# Minibinder substitutions against a DUF1737 domain-containing protein

Target, a DUF1737 domain-containing protein: MKNYYHLLSFDDDLANESANNLLKDGWELVHVGTKLTRILDNGQAYYNTEYVLGGTKEQYEKYIADSEKADKDLFSQFQLSDDD

Starting binder: SLKVKKKIMKEFIKFVLASGFSTKEKYLILKAFKEKLKKAKSDKEAEEILKIHMEAVSKGKSVSEIIELLQ

Backbone model:
Amino acid sequence: MKNYYHLLSFDDDLANESANNLLKDGWELVHVGTKLTRILDNGQAYYNTEYVLGGTKEQYEKYIADSEKADKDLFSQFQLSDDD
Amino acid sequence: SLKVKKKIMKEFIKFVLASGFSTKEKYLILKAFKEKLKKAKSDKEAEEILKIHMEAVSKGKSVSEIIELLQ
Repeated sequence: MKNYYHLLSFDDDLANESANNLLKDGWELVHVGTKLTRILDNGQAYYNTEYVLGGTKEQYEKYIADSEKADKDLFSQFQLSDDD
Repeated sequence: SLKVKKKIMKEFIKFVLASGFSTKEKYLILKAFKEKLKKAKSDKEAEEILKIHMEAVSKGKSVSEIIELLQ
């Protein structure tokens, strides 16, 4: 039985994209299912697809490093300049 | 003033980056906020825009809810 160092779960409107990015990095898809994510004011249930991925310590550390790099890119990208 | 808007934009970016949103969600929020901030006609309006959106992010509002506040 394979043991995962870390599990990441995605259940929002971007969940499929997030899961695909981790699969590309070698994470393993552990679970795909329907999840109740919201109950509307009229009592109606709203469901999304949930993706759960399992990764090794190295994969998780890369995920964190990539996220930090993305944050630096966003910080630079969204500064106001004189031309904006 | 542009100086105040630059400071406000930088502050909001730091705040959003510290949130639990995904990178794509952060991008969408920052994009909408930047456009709203550029349209602010006074330093007072810019400060109010910052306050409202920092509160929404801290309360865990959805990306759609936050973007609706930005028009």

All structures and binding changes described here were computed, not measured.

## Isoleucine in place of Met9, tyrosine in place of Lys31

In the starting binder, the first template, Met9 (helix 1) touched target Phe78 and Leu80, and Lys31 (helix 2) touched target Phe78. The pair was predicted to be neutral. Tyrosine kept its contact, while isoleucine reached only Leu80, suggesting some tolerance here. Neither was retained.

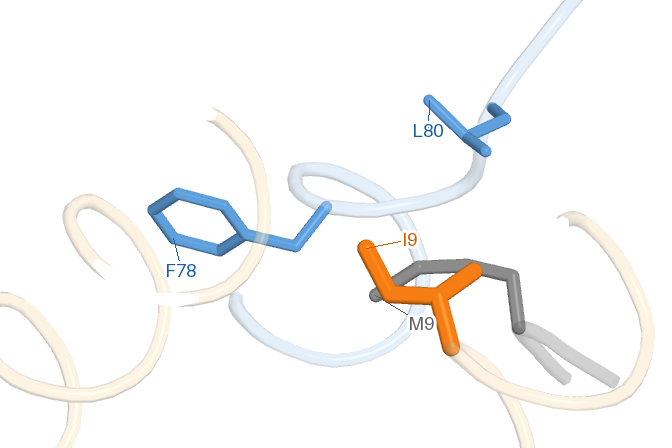
Isoleucine (orange) in place of Met9 (gray), with target Phe78 and Leu80 (blue). Each close-up shows one of several predicted models, with close polar atoms joined by dashes; the text counts only contacts that most of the models share.

## Glycine in place of Lys6, aspartate in place of Ile13, serine in place of Tyr27

Lys6 paired with target Asp82, Ile13 lay against target Phe75, Phe78 and Gln79, and Tyr27 covered target Leu74 and Phe78. Predicted affinity fell sharply. No reliable pose emerged, plausibly because small or charged residues left this hydrophobic patch poorly covered.

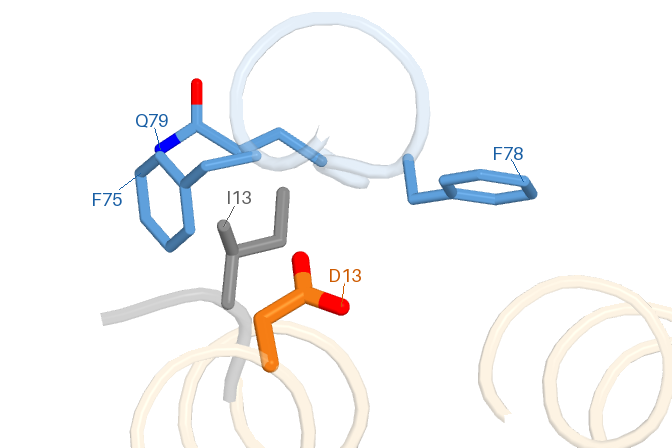
Aspartate in place of Ile13, with target Phe75, Phe78 and Gln79.

## Glutamine in place of Ile13, lysine in place of Tyr27

Both original residues met target Phe78, from helices 1 and 2 respectively. The candidate ranked far lower. Its placement was uncertain; two polar replacements probably suited the aromatic surface badly.

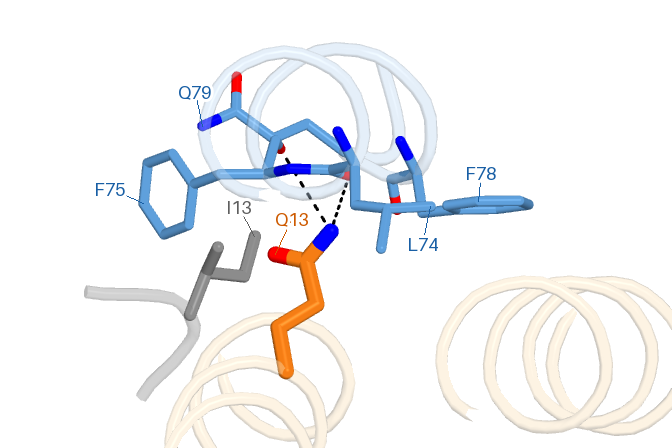
Glutamine in place of Ile13, with target Phe75 and Phe78.

## Leucine in place of Lys26, arginine in place of Leu30

On helix 2, Lys26 formed a salt bridge with target Asp71, and Leu30 touched target Phe78. The predicted effect was strongly negative. The binder could not be placed confidently, perhaps because charge was removed beside an acid and added beside a hydrophobic patch.

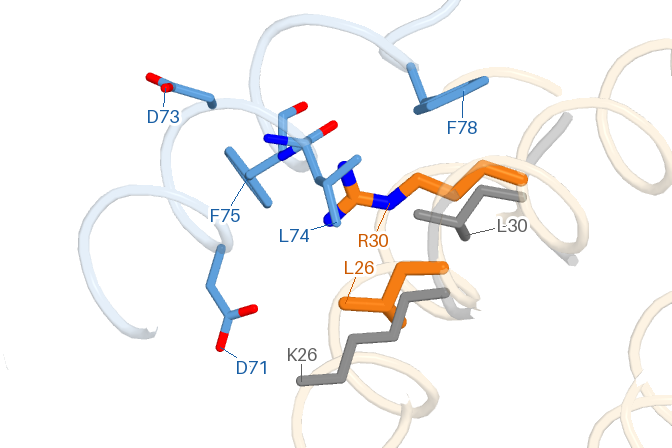
Leucine in place of Lys26 and arginine in place of Leu30, overlaid on the template's pose, with target Asp71 and Phe78.

## Leucine in place of Lys10 and Lys24, glutamine in place of Ile13

Lys10 and Ile13 shared target Phe75, while Lys24 touched target Leu14. The combination was predicted to be highly deleterious. Without a dependable pose, the loss of hydrophobic Ile13 was only a suspected cause.

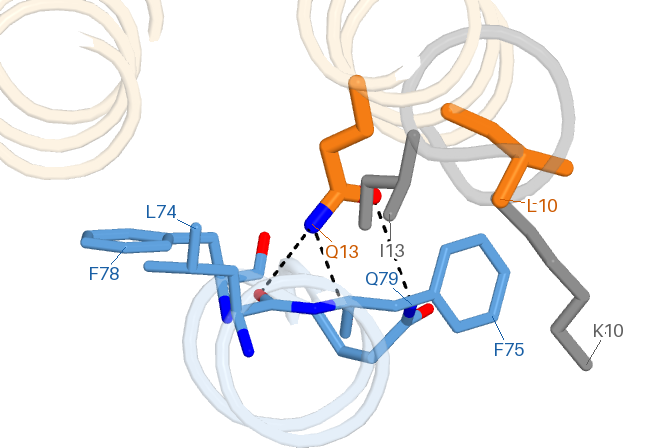
Leucine in place of Lys10 and glutamine in place of Ile13, with target Phe75 and Phe78.

## Leucine in place of Lys24, serine in place of Glu25, asparagine in place of Ser62

Lys24 and Glu25 on helix 2 touched target Leu14, with the glutamate close to target Asp12. Loop residue Ser62 had no consistent partner. Predicted affinity rose sharply, and this candidate became the template.

Leu24 touched target Leu14 and Glu17, and Ser25 hydrogen-bonded to target Asp12. Asn62 bonded to target Tyr46, Asn48 and the Asp13 backbone, while the backbones of binder Val63 and Ser64 also bonded to Asp13. Trading charge repulsion for hydrogen bonds probably helped, although no substitution was tested alone.

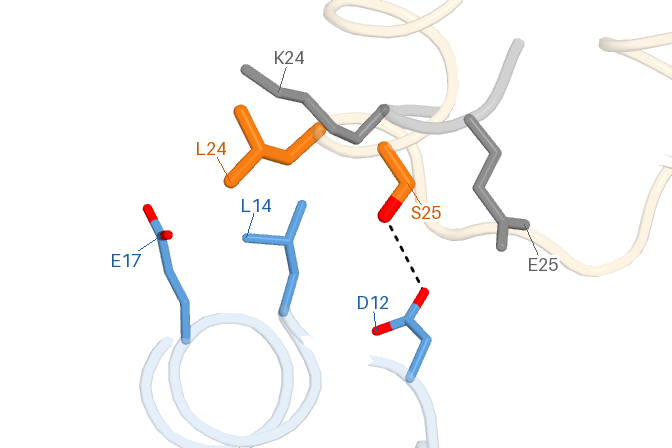
Leucine in place of Lys24 and serine in place of Glu25, with target Asp12, Leu14 and Glu17.

## Lysine in place of Leu2, glutamine in place of Thr23

Leu2 (helix 1) grazed target Ser81 and Asp82, and Thr23 (helix 2) rested on target Ala70. The candidate ranked lower. Lysine gained a hydrogen bond to the Asp82 backbone and glutamine one to target Asp71, so the contacts did not explain the decline.

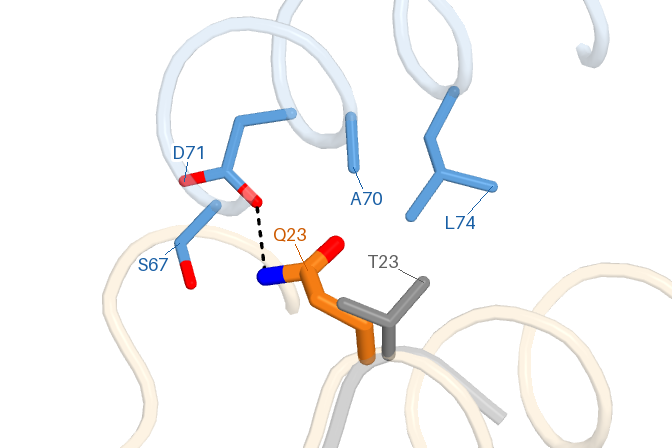
Glutamine in place of Thr23, with target Ala70 and Asp71.

## Histidine in place of Lys6, tyrosine in place of Ile13 and Lys26

The lysines paired with target Asp82 and Asp71, and Ile13 met target Phe75 and Phe78. The predicted effect was strongly negative. No trustworthy pose remained; lost salt bridges or crowding at binder position 13 could have been responsible.

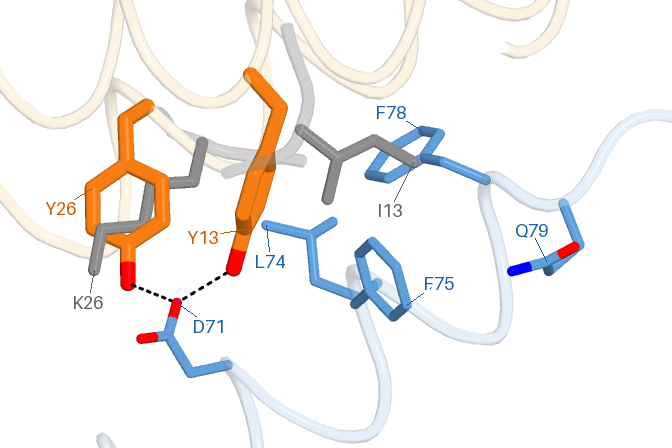
Tyrosine in place of Ile13 and Lys26, with target Asp71, Phe75 and Phe78.

## Valine in place of Leu2, aspartate in place of Leu17, isoleucine in place of Val63

Leu2 made only glancing contact, Leu17 (helix 1) covered target Asp71, Leu74 and Phe75, and Val63 (helix 4) met target Asp13 and Leu14. Predicted affinity fell steeply. The pose was unresolved, but a carboxylate facing hydrophobic residues and another acid seemed the likeliest cause.

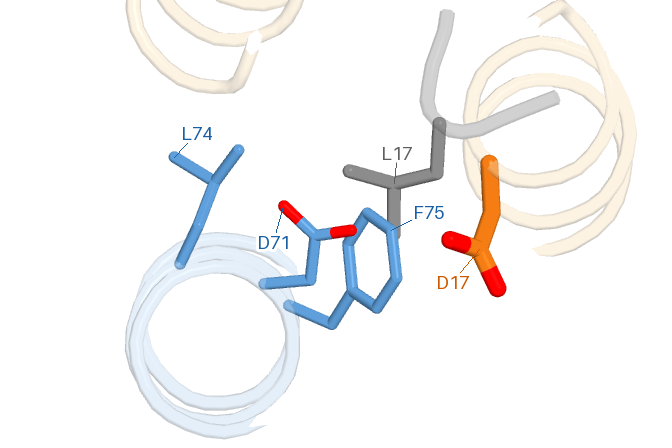
Aspartate in place of Leu17, with target Asp71, Leu74 and Phe75.

## Glutamine in place of Ile13 and Thr23

Ile13 sat against target Phe75 and Phe78, and Thr23 against target Ala70. This candidate ranked far below the template. Gln13 hydrogen-bonded to the backbone of target Leu74 and Phe75, and Gln23 to target Asp71, but binder Lys14 lost Phe75 and binder Lys34 lost its salt bridge. The new bonds apparently could not compensate.

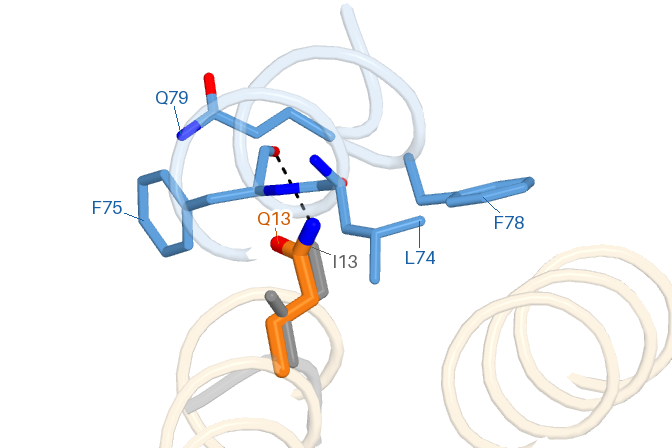
Glutamine in place of Ile13, with target Leu74, Phe75 and Phe78.

## Leucine in place of Lys14, glutamine in place of Ser25, aspartate in place of Asn62

Lys14 touched target Phe75, Ser25 bonded to target Asp12, and Asn62 to target Asp13, Tyr46 and Asn48. The predicted effect was negative. Leucine and glutamine kept those partners, but Asp62 lost the asparagine's hydrogen bonds, and the neighboring backbone bonds disappeared, possibly through repulsion from Asp13.

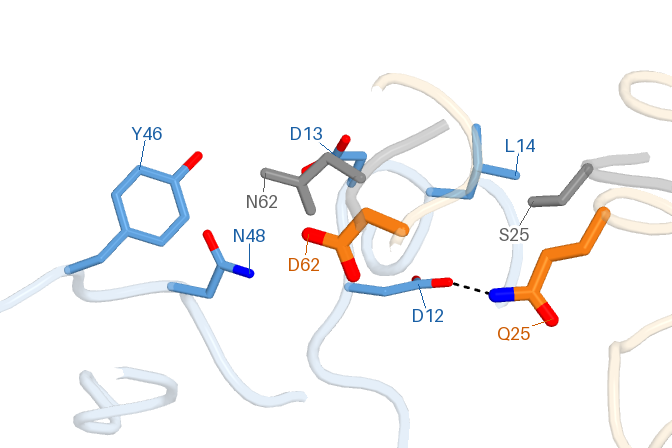
Glutamine in place of Ser25 and aspartate in place of Asn62, with target Asp12 and Asp13.

## Glutamine in place of Ile13, phenylalanine in place of Gly60

Ile13 contacted target Phe75, Phe78 and Gln79, whereas loop residue Gly60 had no regular contact. Predicted affinity fell. Phe60 only brushed target Arg38, though binder Lys61 gained a salt bridge to target Asp11. Gln13 again bonded to the target backbone as binder Lys14 lost Phe75, suggesting poorer hydrophobic packing.

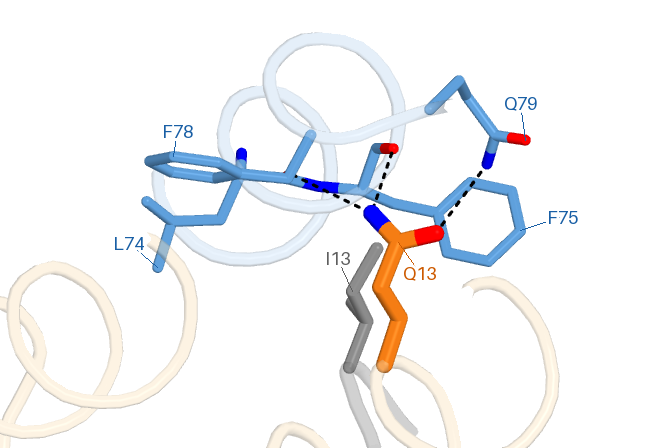
Glutamine in place of Ile13, with target Phe75, Phe78 and Gln79.

## Alanine in place of Lys31, threonine in place of Asn62

Lys31 touched target Phe78, and Asn62 linked target Asp13, Tyr46 and Asn48. The pair was predicted to be deleterious. Alanine still reached Phe78, but threonine hydrogen-bonded only to Asp13, and binder Val63 lost its contacts. Threonine was perhaps too short to sustain the network.

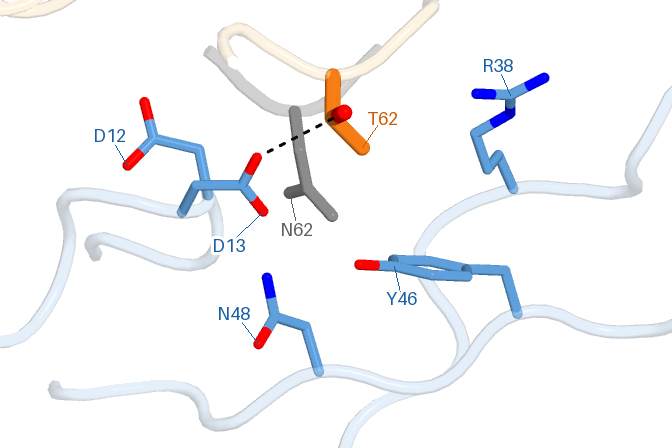
Threonine in place of Asn62, with target Asp13, Tyr46 and Asn48.

## Leucine in place of Lys10, glutamine in place of Ile13, lysine in place of Tyr27

Together, the original residues covered target Leu74, Phe75, Phe78 and Gln79. The candidate ranked much lower. Leucine and lysine preserved their positions' contacts, but glutamine no longer reached Phe78 or Gln79, again suggesting that Ile13 mattered.

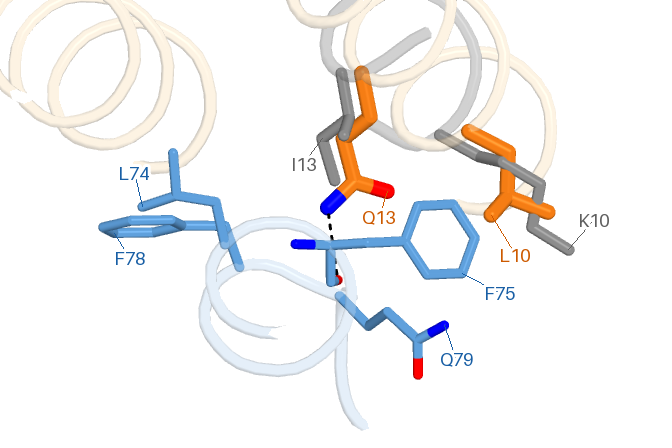
Leucine in place of Lys10 and glutamine in place of Ile13, with target Phe75 and Phe78.

## Arginine in place of Lys31, tyrosine in place of Asn62

Lys31 lay on target Phe78, while Asn62 bonded to target Asp13, Tyr46 and Asn48. Predicted affinity fell. Arginine kept Phe78. Tyrosine spread across more surface and bonded to target Thr37, but gave up the asparagine's hydrogen bonds, which likely mattered more.

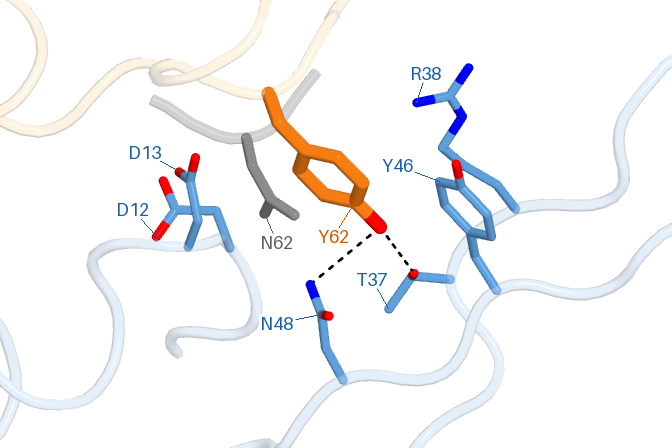
Tyrosine in place of Asn62, with target Asp13, Thr37, Tyr46 and Asn48.

## Leucine in place of Ile13, lysine in place of Tyr27, aspartate in place of Asn62

Ile13 and Tyr27 shared target Phe78, and Asn62 held the network around target Asp13. The set was predicted to be neutral and was not kept. Leucine retained target Phe75 and Phe78, and lysine retained target Leu74. This time aspartate preserved the hydrogen bonds despite the nearby acid, suggesting that an intact network mattered more than charge.

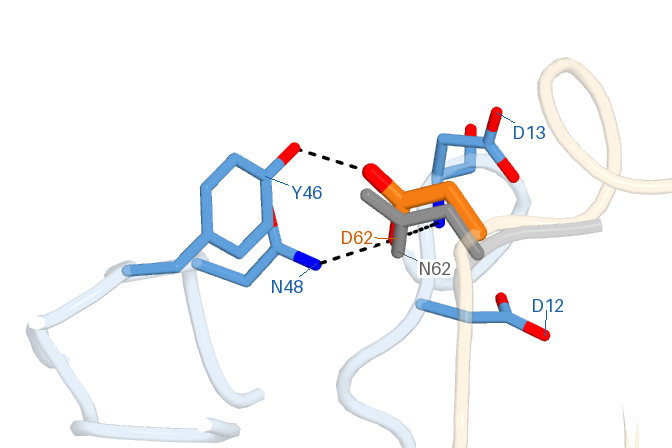
Aspartate in place of Asn62, with target Asp13, Tyr46 and Asn48.

## Arginine in place of Lys26 and Lys34, aspartate in place of Glu65

The original residues formed salt bridges with target Asp71, Asp84 and Arg38, respectively. The predicted effect was strongly negative. Every bridge survived, although Arg26 lost target Leu74 and binder Asn62 lost its bond to the target backbone. These small shifts did not readily explain so large a drop.

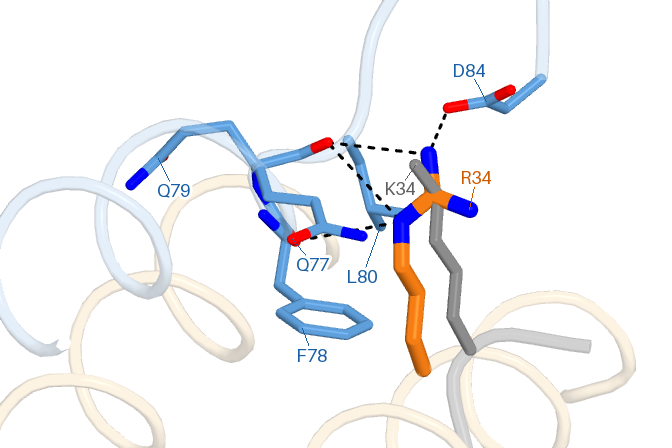
Arginine in place of Lys34, with target Phe78, Gln79, Leu80 and Asp84.

## Alanine in place of Leu28, phenylalanine in place of Gly60

Leu28 (helix 2) skimmed target Leu14, and Gly60 had no lasting contact. The pair was predicted to be beneficial and was kept. Neither new side chain engaged the target appreciably, and binder Leu24 lost Leu14. However, binder Lys61 paired with target Asp11, as in the other Phe60 candidate, suggesting an indirect effect on the loop.

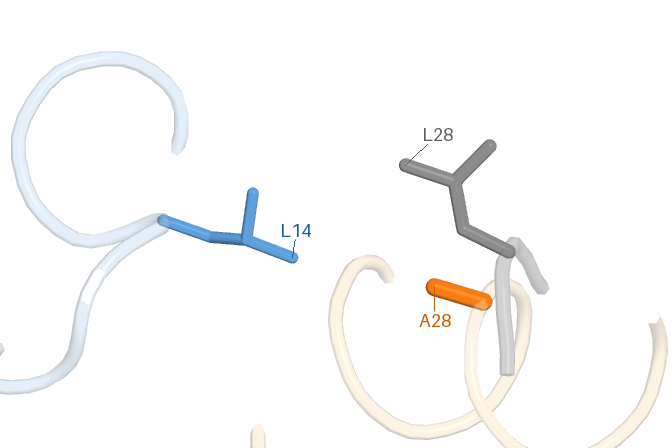
Alanine in place of Leu28, with target Leu14.

## The combined substitutions

That last candidate was the best overall, ranking far above the start with Leu24, Ser25, Ala28, Phe60 and Asn62 and a confidently predicted interface.

Final binder: SLKVKKKIMKEFIKFVLASGFSTLSKYAILKAFKEKLKKAKSDKEAEEILKIHMEAVSKFKNVSEIIELLQ

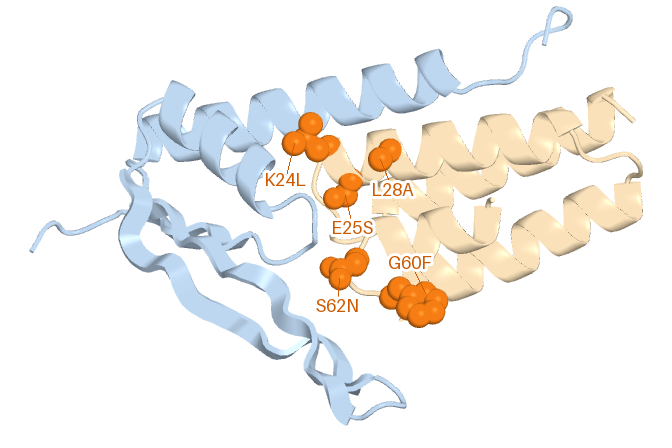
The final complex, with the target pale blue, the binder pale orange and substituted side chains as orange spheres.

The predictions favored hydrophobic cover for target Leu74, Phe75 and Phe78, supplied by binder Ile13, Leu17 and Leu30, with more latitude at positions 9, 27 and 31. Position 13 appeared to need an aliphatic side chain: leucine was tolerated, while every candidate with glutamine, aspartate or tyrosine there ranked lower. Around this patch, binder lysines 6, 26 and 34 paired with target aspartates, and preserving charge alone did not guarantee a neutral result.

At the target's acidic Asp11–Asp13 loop, the predictions favored binder Ser25, a salt bridge from Lys61, and hydrogen bonds from Asn62 and the adjoining backbone. Although substitutions were always tested together, the pattern argued against acids at binder positions 17 and 25, polar residues at 13, and anything at 62 that broke the hydrogen-bond network.